Shaping an antibody Fv against a ParE toxin

The target is ParE, the toxin of a type II toxin-antitoxin system, parDE, from Hyphomicrobiales. Its site is a mostly helical surface where hydrophobic side chains lie among charged ones.

Target sequence: MKSRRVSFSEQAQADLFEIETWLEAQISKQTARRYVDRLIETCTKLDLASNRGSSRDDVVAGLRVIGFERRITIAFVVDETDVLILRLFRSGKDWETAFGDD

Starting Fv: VH: QVQLVQSGAEVKKPGASVKVSCKGSGYTSTSPVVHWVRQAPGQRLEWIGEIDFTDGVTKYNQKFKGRVTLTVDISASTAYMELSSLRSEDTAVYYCAREFIAGQVAIWGQGTLVTVSS VL: DVVMTQSPLSLPVTPGEPASISCRSSQSLERSYLLRRLNWYLQKPGQSPQLLIYGASFRASGVPDRFSGSGSGTDFTLKISRVEAEDVGVYYCMQILQDPPTFGQGTKVEIK

Predicted structure:
Amino acid sequence: MKSRRVSFSEQAQADLFEIETWLEAQISKQTARRYVDRLIETCTKLDLASNRGSSRDDVVAGLRVIGFERRITIAFVVDETDVLILRLFRSGKDWETAFGDD
Amino acid sequence: QVQLVQSGAEVKKPGASVKVSCKGSGYTSTSPVVHWVRQAPGQRLEWIGEIDFTDGVTKYNQKFKGRVTLTVDISASTAYMELSSLRSEDTAVYYCAREFIAGQVAIWGQGTLVTVSS
Amino acid sequence: DVVMTQSPLSLPVTPGEPASISCRSSQSLERSYLLRRLNWYLQKPGQSPQLLIYGASFRASGVPDRFSGSGSGTDFTLKISRVEAEDVGVYYCMQILQDPPTFGQGTKVEIK
Repeated sequence: MKSRRVSFSEQAQADLFEIETWLEAQISKQTARRYVDRLIETCTKLDLASNRGSSRDDVVAGLRVIGFERRITIAFVVDETDVLILRLFRSGKDWETAFGDD
Repeated sequence: QVQLVQSGAEVKKPGASVKVSCKGSGYTSTSPVVHWVRQAPGQRLEWIGEIDFTDGVTKYNQKFKGRVTLTVDISASTAYMELSSLRSEDTAVYYCAREFIAGQVAIWGQGTLVTVSS
Repeated sequence: DVVMTQSPLSLPVTPGEPASISCRSSQSLERSYLLRRLNWYLQKPGQSPQLLIYGASFRASGVPDRFSGSGSGTDFTLKISRVEAEDVGVYYCMQILQDPPTFGQGTKVEIK
């Protein structure tokens, strides 16, 4: 079974802090922390299931997206050995504009 | 920018209570969590507790168990810390602080000196 | 409680020299490996603490790029590539992973 190393870009790590902040304003500090922990766990499970989600080559070559609990869009790329989490976006955000010209 | 302005210095006798206020202004997209931290002379910073404006839930350092109460007045944008049964070792500068991003205790009040002397 | 241990406790420097401050925690500060719950503060003389670094390595808004943070697990470092006179004060690390949040002893940086 092919397993890949999952990593988070610097921007994706900053996105996680911002998502937790947004959730704290919506629900509570403790619930927001648990939600972000589950989000991180979902991302790391892409090590074995890297073909999940939809291809969005129309936005950026090699881009894949998957939803998390209808609140977060996970944007990532996959190669032979790695999964790189590029960004995490809140639901309803126009995330496609975050990917400019290559 | 977000600012936190605290009430003025206080002098108290042992056994009394003190209530320090922390008024916020200039709010942007920040966490609703307010922290309280103190610094005794020559000592490191010490966390007292926090309060979440969203649900009013508090969390306290067990060291202060039963002596500290955190409250908020949302309409006045003001948080309060009340410390009871004061002892001389409670002499410190008391700070309020807010998270700007989750886990970032970034925005600090100017501090309130509380002196407890017999 | 998580014990935070800083070294050195006193650091005299000449302007323009680099400086490095170590912070060690008694327990790992990585939340799910990725969110290192370690902050660095500067308390200038007569002032409140000001946030320099969050998440072990992210500079807070408005903090000059001469400040950098690194480390993971239990061992963390704050570096100042070229110390300026305005950098004098006491530097604190803070963990905000385990309750209660705790601070290091402080490192006093002064111009010699």

All structures and outcomes here come from a predictive model rather than from measurement, and real binding may differ. Binder residues are marked HC (heavy chain) or LC (light chain), and unmarked residues belong to the target. Numbering runs sequentially along each chain.

At the outset, LC Leu34 and LC Leu35 in CDR-L1 together cover target Phe8, Phe17 and Ile40. LC Arg31 forms salt bridges with Glu20 and Asp37, and LC Arg37 with Glu20. LC Tyr54 and LC Phe58 also rest against Phe17, while the heavy chain reaches Thr21, Glu24 and Lys29. Each variant is built on the template, the best design so far, and compared with it.

1. HC p.Phe100Asp improves predicted binding and enters the template. In CDR-H3, the phenylalanine only grazes target Thr21, and the aspartate has no lasting contact. The pose shifts: HC Ala102 meets Glu18 and HC Gln104 engages Phe17 and Thr21, while HC Glu50 loses its salt bridge with Lys29. The benefit is probably indirect.

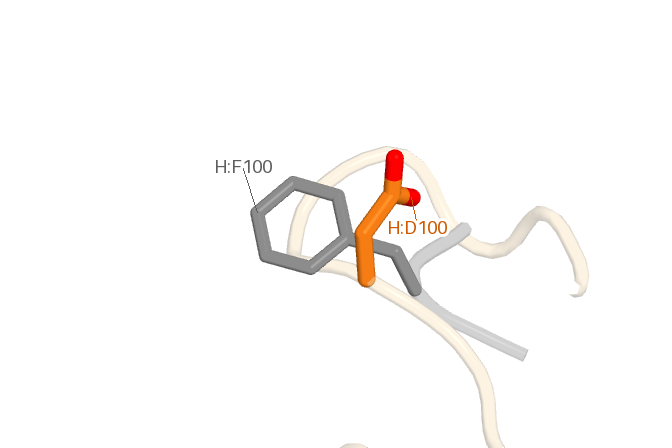
HC p.Phe100Asp, with the old binder laid onto the new pose, shows the old side chain in gray and the new in orange; target residues, blue in close-ups, are too distant to appear. Here and below, any dashes link polar atoms that lie close in one sampled model; only those that persist from model to model count as bonds in the text.

2. LC p.Arg31Tyr + LC p.Phe58Val + LC p.Leu97Glu gives a much poorer predicted binder. In the template, the arginine pairs with target Glu20 and Asp37, the CDR-L2 phenylalanine lies against Gln13 and Ala14, and the CDR-L3 leucine makes a backbone hydrogen bond to Arg33. The variant cannot be placed reliably, and no single edit can be blamed.

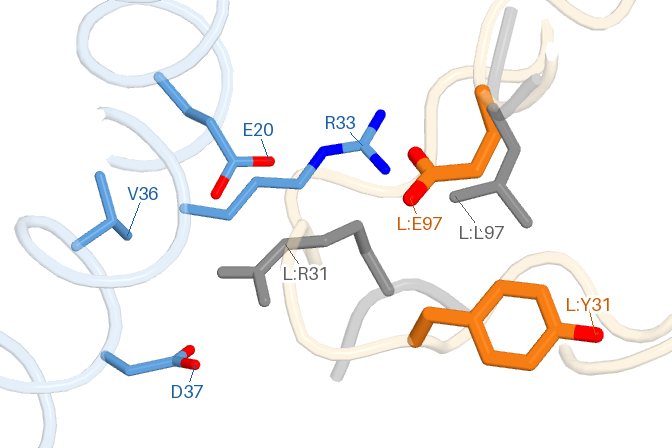
LC p.Arg31Tyr + LC p.Leu97Glu, laid onto the earlier pose, with target Glu20, Arg33, Val36 and Asp37.

3. LC p.Tyr33Asn + LC p.Leu34Ile is predicted to be severely damaging. The tyrosine only skims the target, but the leucine sits among Phe8, Gln13, Leu16 and Ile40. No dependable pose emerges. The pair may disturb how CDR-L1 fits this largely hydrophobic patch.

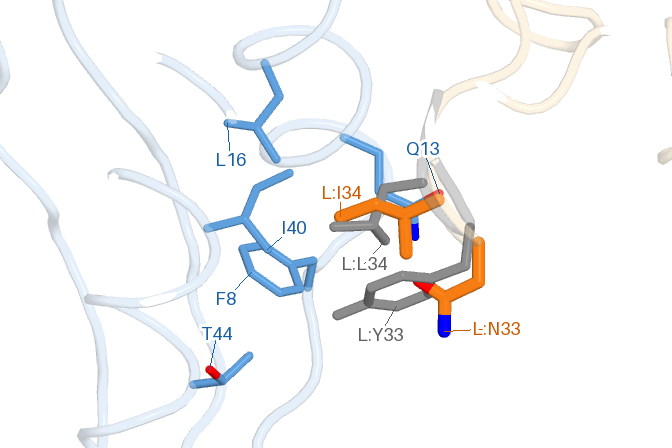
LC p.Tyr33Asn + LC p.Leu34Ile with target Phe8, Gln13, Leu16, Ile40 and Thr44.

4. HC p.Gly103Gln + LC p.Leu35Lys + LC p.Asp99Thr sharply reduces predicted binding. Originally, the glycine brushes target Thr21, the leucine covers Leu16 and Phe17, and the CDR-L3 aspartate pairs with Lys29. Burying a lysine or losing a salt bridge could be costly, but the pose is uncertain and the causes are entangled.

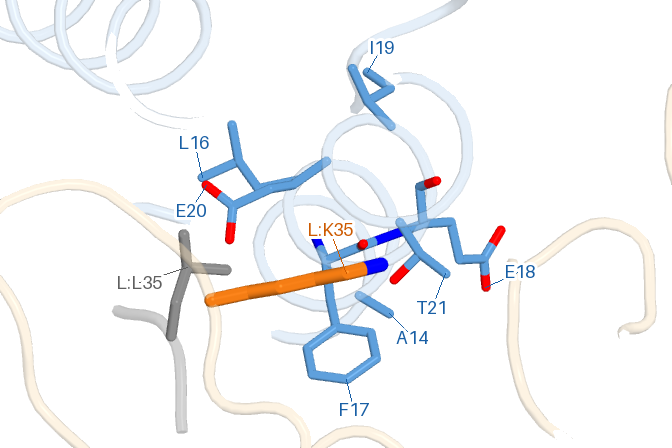
LC p.Leu35Lys, laid onto the earlier pose, with target residues including Leu16, Phe17 and Glu20.

5. HC p.Ile101Tyr leaves predicted binding essentially unchanged and is not kept. The CDR-H3 isoleucine has no stable partner in this template, and the tyrosine only just reaches target Arg90, so its ring seems to add little.

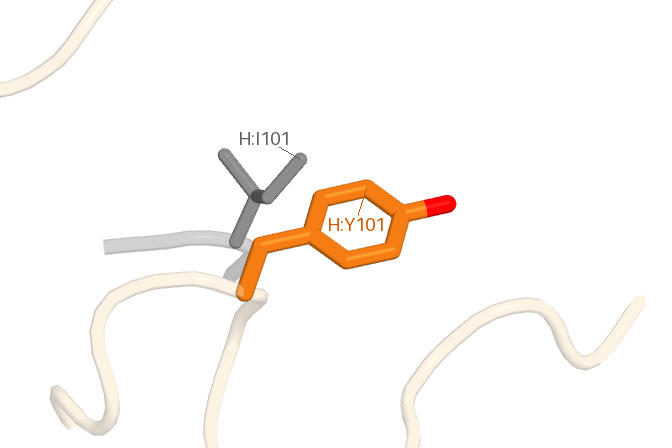
HC p.Ile101Tyr, with no target residue near enough to draw.

6. HC p.Ala102Ser + LC p.Phe58Leu is predicted to be advantageous, and both edits join the template. The serine trades alanine's contact with target Glu18 for a backbone hydrogen bond to Thr21. HC Gly103 gains one too, as HC Gln104 lets go. The leucine retains Gln13 and Ala14 and adds Glu10 and Phe17, perhaps fitting the helix better than a flat ring. Either edit could supply the gain.

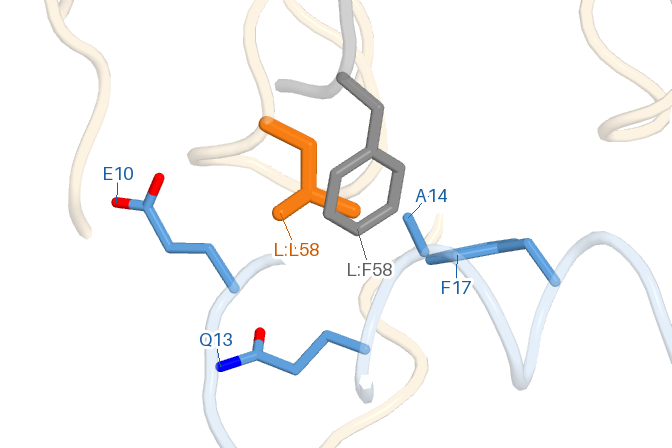
LC p.Phe58Leu with target Glu10, Gln13, Ala14 and Phe17.

7. With LC p.Arg37Gln + LC p.Leu58Ile, the Fv is far less likely to bind, by the model. The arginine lies on target Phe17 and pairs with Glu20, while the leucine follows the same helix. A shorter glutamine and a differently branched isoleucine might both loosen the packing around Phe17, though there is no trustworthy pose to check.

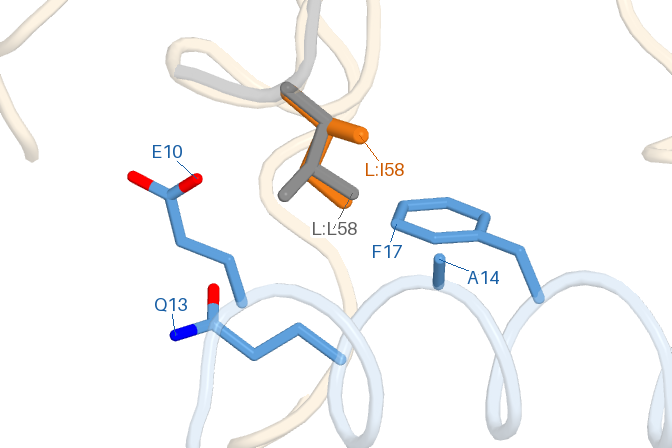
LC p.Leu58Ile, laid onto the earlier pose, with target Glu10, Gln13, Ala14 and Phe17.

8. LC p.Ser32Met greatly reduces predicted binding. The CDR-L1 serine lightly touches target Ile40, whereas methionine presses against Asp37 and Ile40. LC Leu35 gains Ile40, but LC Leu34 loses Leu16. These contacts do not explain so large a drop; the extra bulk may strain the loop's fit.

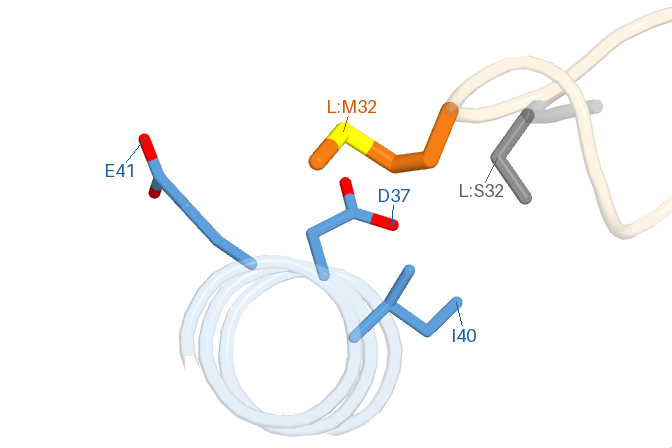
LC p.Ser32Met with target Asp37, Ile40 and Glu41.

9. HC p.Lys59Ser + HC p.Ser102Asn + LC p.Leu97Trp makes a poorer predicted binder. Replacing the CDR-H2 lysine removes a positive charge near target Lys29, the asparagine preserves the backbone bond to Thr21, and the tryptophan gains one to Arg33. However, LC Arg31 loses its hold on Glu20 and Arg33, which may help offset those apparent gains.

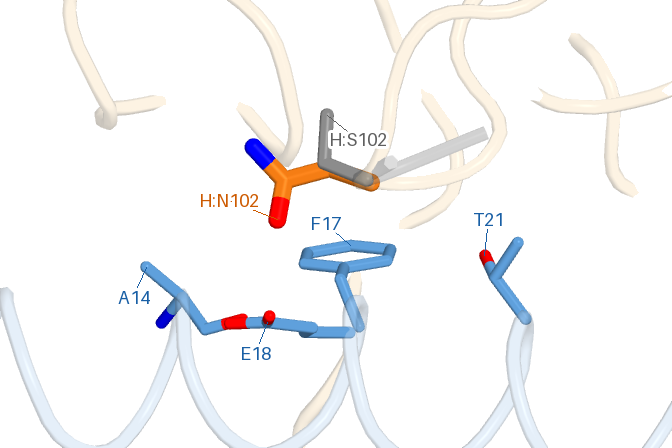
HC p.Ser102Asn with target Ala14, Phe17, Glu18 and Thr21.

10. LC p.Leu34Val yields a better predicted binder, which becomes the template. Valine keeps target Phe8 and Ile40 but gives up Gln13 and Leu16. Neighbouring LC Leu35 now reaches Ile40, while LC Arg31 loses its salt bridge with Glu20. The smaller hydrophobic side chain may let the loop settle more comfortably.

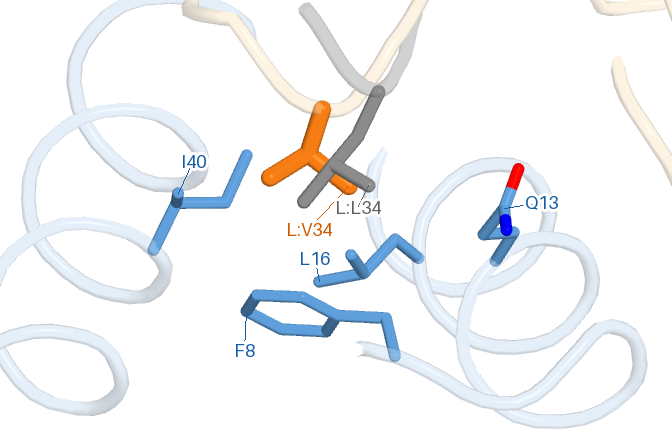
LC p.Leu34Val with target Phe8, Gln13, Leu16 and Ile40.

11. After LC p.Arg31Glu, predicted binding falls steeply. The arginine lies along target Arg33 and forms a salt bridge with Asp37; the variant has no well-defined pose. Although glutamate might seem a partner for Arg33, it would also face Asp37, and repulsion there is a plausible cause.

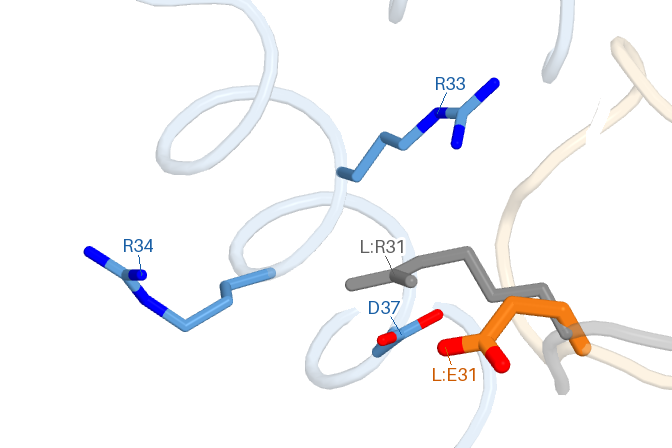
LC p.Arg31Glu, laid onto the earlier pose, with target Arg33, Arg34 and Asp37.

12. LC p.Ser32Tyr + LC p.Leu35Ile is predicted to be highly damaging. In the template, the serine meets target Ile40 and the leucine spans Leu16, Phe17 and Ile40. The variant's placement is unreliable. Bulk at LC position 32 is again suspect, although altered branching at LC position 35 may contribute.

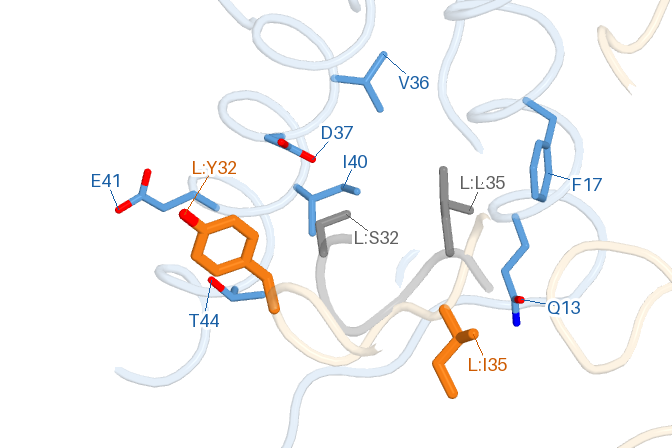
LC p.Ser32Tyr + LC p.Leu35Ile with target residues including Phe17, Asp37 and Ile40.

13. HC p.Ile101Tyr, made on the current template, is predicted to be tolerated, with no clear gain, and is not retained. Isoleucine makes glancing contact with target Glu18 and Thr21, whereas tyrosine rests against Glu18. That added packing appears to be worth little by itself.

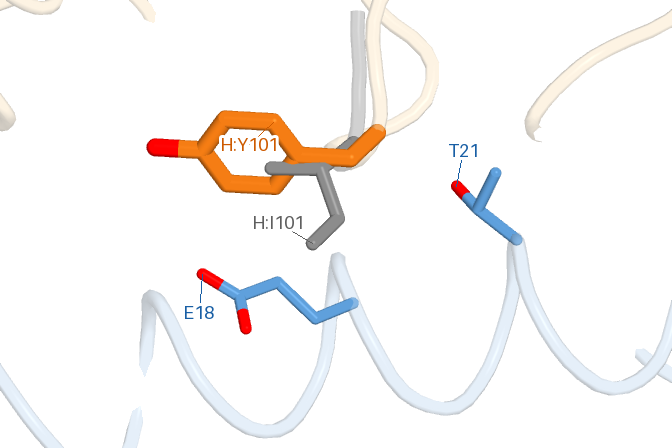
HC p.Ile101Tyr with target Glu18 and Thr21.

14. LC p.Ser32Arg makes the Fv much less likely to bind, by the model. Serine fits against target Ile40. Arginine could in principle pair with nearby Asp37, yet no convincing pose results. As with methionine, the likely difficulty is lack of room.

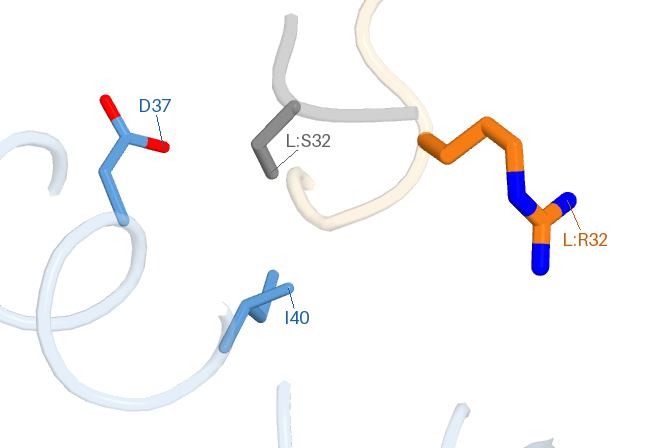
LC p.Ser32Arg, laid onto the earlier pose, with target Asp37 and Ile40.

15. With LC p.Arg31Tyr, predicted binding is about the same, so the template keeps arginine. Tyrosine still lies against target Arg33 and Asp37, replacing the salt bridge with a hydrogen bond to Asp37. A positive charge thus seems dispensable here. Variant 2 may have suffered from its other edits or its different template.

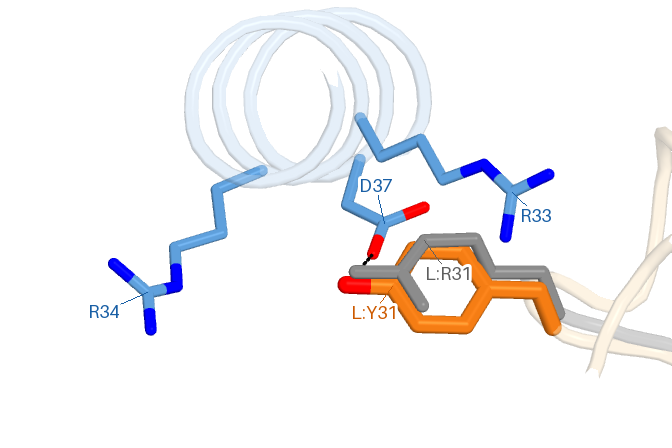
LC p.Arg31Tyr with target Arg33, Arg34 and Asp37.

16. HC p.Ile101Tyr + HC p.Gly103Lys produces a far poorer predicted binder. The glycine makes a backbone hydrogen bond to target Thr21, and the variant cannot be positioned with confidence. Since the tyrosine alone is tolerated on this template, lysine is the probable cause, perhaps crowding the helix or disfavouring a backbone shape that glycine permits.

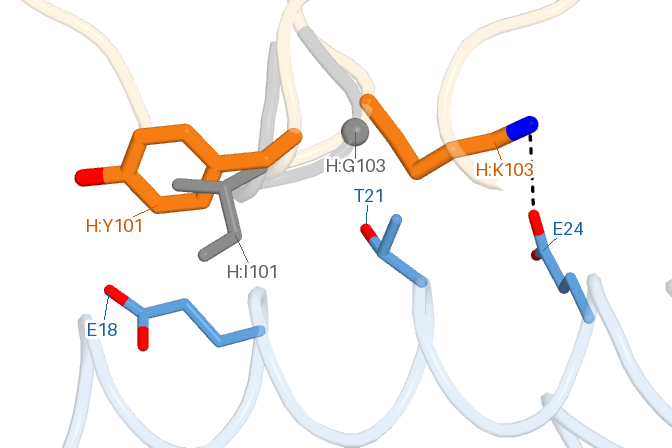
HC p.Ile101Tyr + HC p.Gly103Lys with target Glu18, Thr21 and Glu24.

17. LC p.Ser32Gly + LC p.Arg37Tyr + LC p.Leu58Phe strongly reduces predicted binding. Glycine retains little of serine's contact with target Ile40, and phenylalanine loses leucine's contacts with Ala14 and Phe17. The tyrosine stays on Phe17 and hydrogen-bonds to Glu20 in place of the salt bridge. Thinner packing may be responsible, but the edits are not separated.

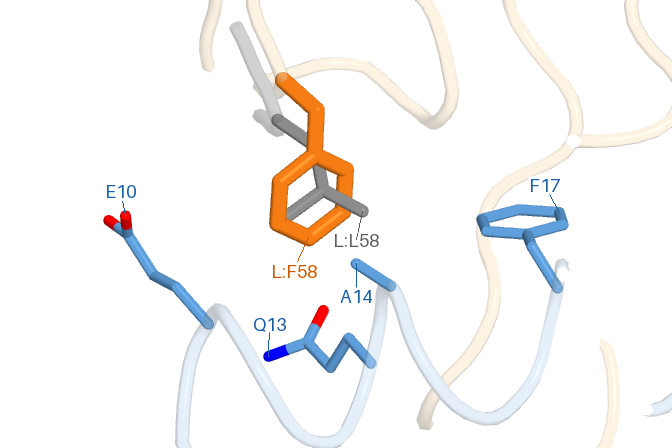
LC p.Leu58Phe with target Glu10, Gln13, Ala14 and Phe17.

18. HC p.Ile101Tyr + LC p.Arg37Tyr + LC p.Ile96Thr improves predicted binding, and all three edits are carried forward. HC Tyr101 again rests on target Glu18, and LC Thr96 in CDR-L3 preserves isoleucine's backbone bond to Arg33. LC Tyr37 lies against Phe17, Glu20 and Arg33 and hydrogen-bonds to Glu20, without arginine's positive charge beside Arg33. That relief may help, though the credit belongs to the combination. The result also suggests that variant 17 suffers mainly from its other edits.

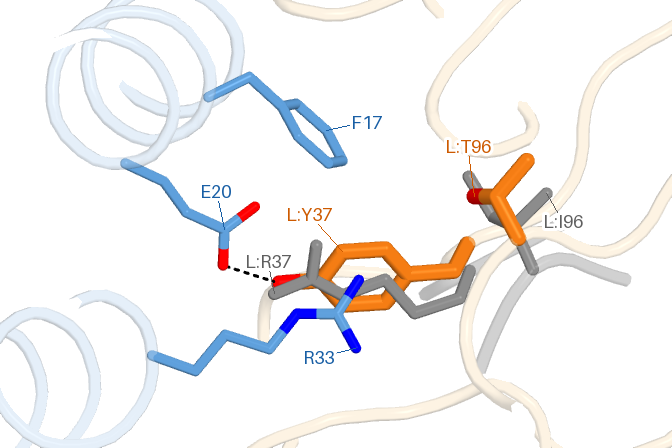
LC p.Arg37Tyr + LC p.Ile96Thr with target Phe17, Glu20 and Arg33.

Variant 18 is the best design overall, a far better predicted binder than the starting Fv, with a confidently modelled interface. It carries HC p.Phe100Asp + HC p.Ile101Tyr + HC p.Ala102Ser + LC p.Leu34Val + LC p.Arg37Tyr + LC p.Phe58Leu + LC p.Ile96Thr.

Final Fv: VH: QVQLVQSGAEVKKPGASVKVSCKGSGYTSTSPVVHWVRQAPGQRLEWIGEIDFTDGVTKYNQKFKGRVTLTVDISASTAYMELSSLRSEDTAVYYCAREDYSGQVAIWGQGTLVTVSS VL: DVVMTQSPLSLPVTPGEPASISCRSSQSLERSYVLRYLNWYLQKPGQSPQLLIYGASLRASGVPDRFSGSGSGTDFTLKISRVEAEDVGVYYCMQTLQDPPTFGQGTKVEIK

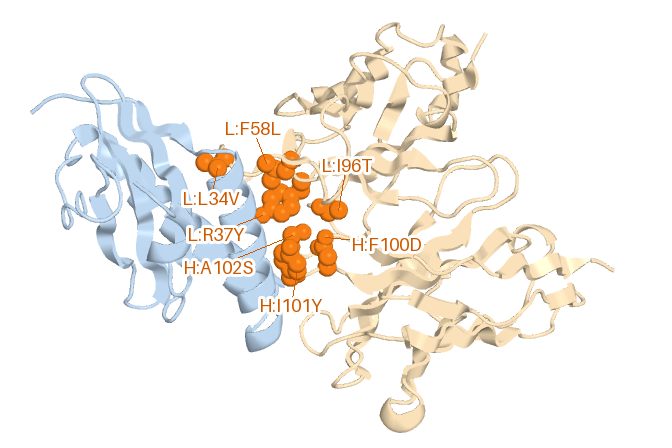
The final complex, with the target pale blue, the binder pale orange and side chains that differ from the start as orange spheres.

Against this target, the predictions favor a hydrophobic centre supplied by the light chain. Compact LC Val34 covers target Phe8 and Ile40, LC Leu35 spans Leu16, Phe17 and Ile40, and LC Leu58 joins framework LC Tyr54 around Phe17.

At the charged border, they favor side chains that both pack and donate hydrogen bonds: arginine or tyrosine at LC position 31 for target Asp37, and tyrosine at LC position 37 for Glu20. Backbone hydrogen bonds tie CDR-L3 to Arg33, and the small HC Ser102 and HC Gly103 to Thr21. Small, polar LC Ser32 suits the space beside Asp37 and Ile40. Aspartate is preferred to phenylalanine at HC position 100 despite making no lasting contact, while HC position 101 accepts isoleucine or tyrosine.

The predictions most clearly disfavor bulk at LC position 32, glutamate at LC position 31 and lysine at HC position 103. Replacing LC Leu35 or LC Leu58 also looks risky, although that evidence comes only from combined edits.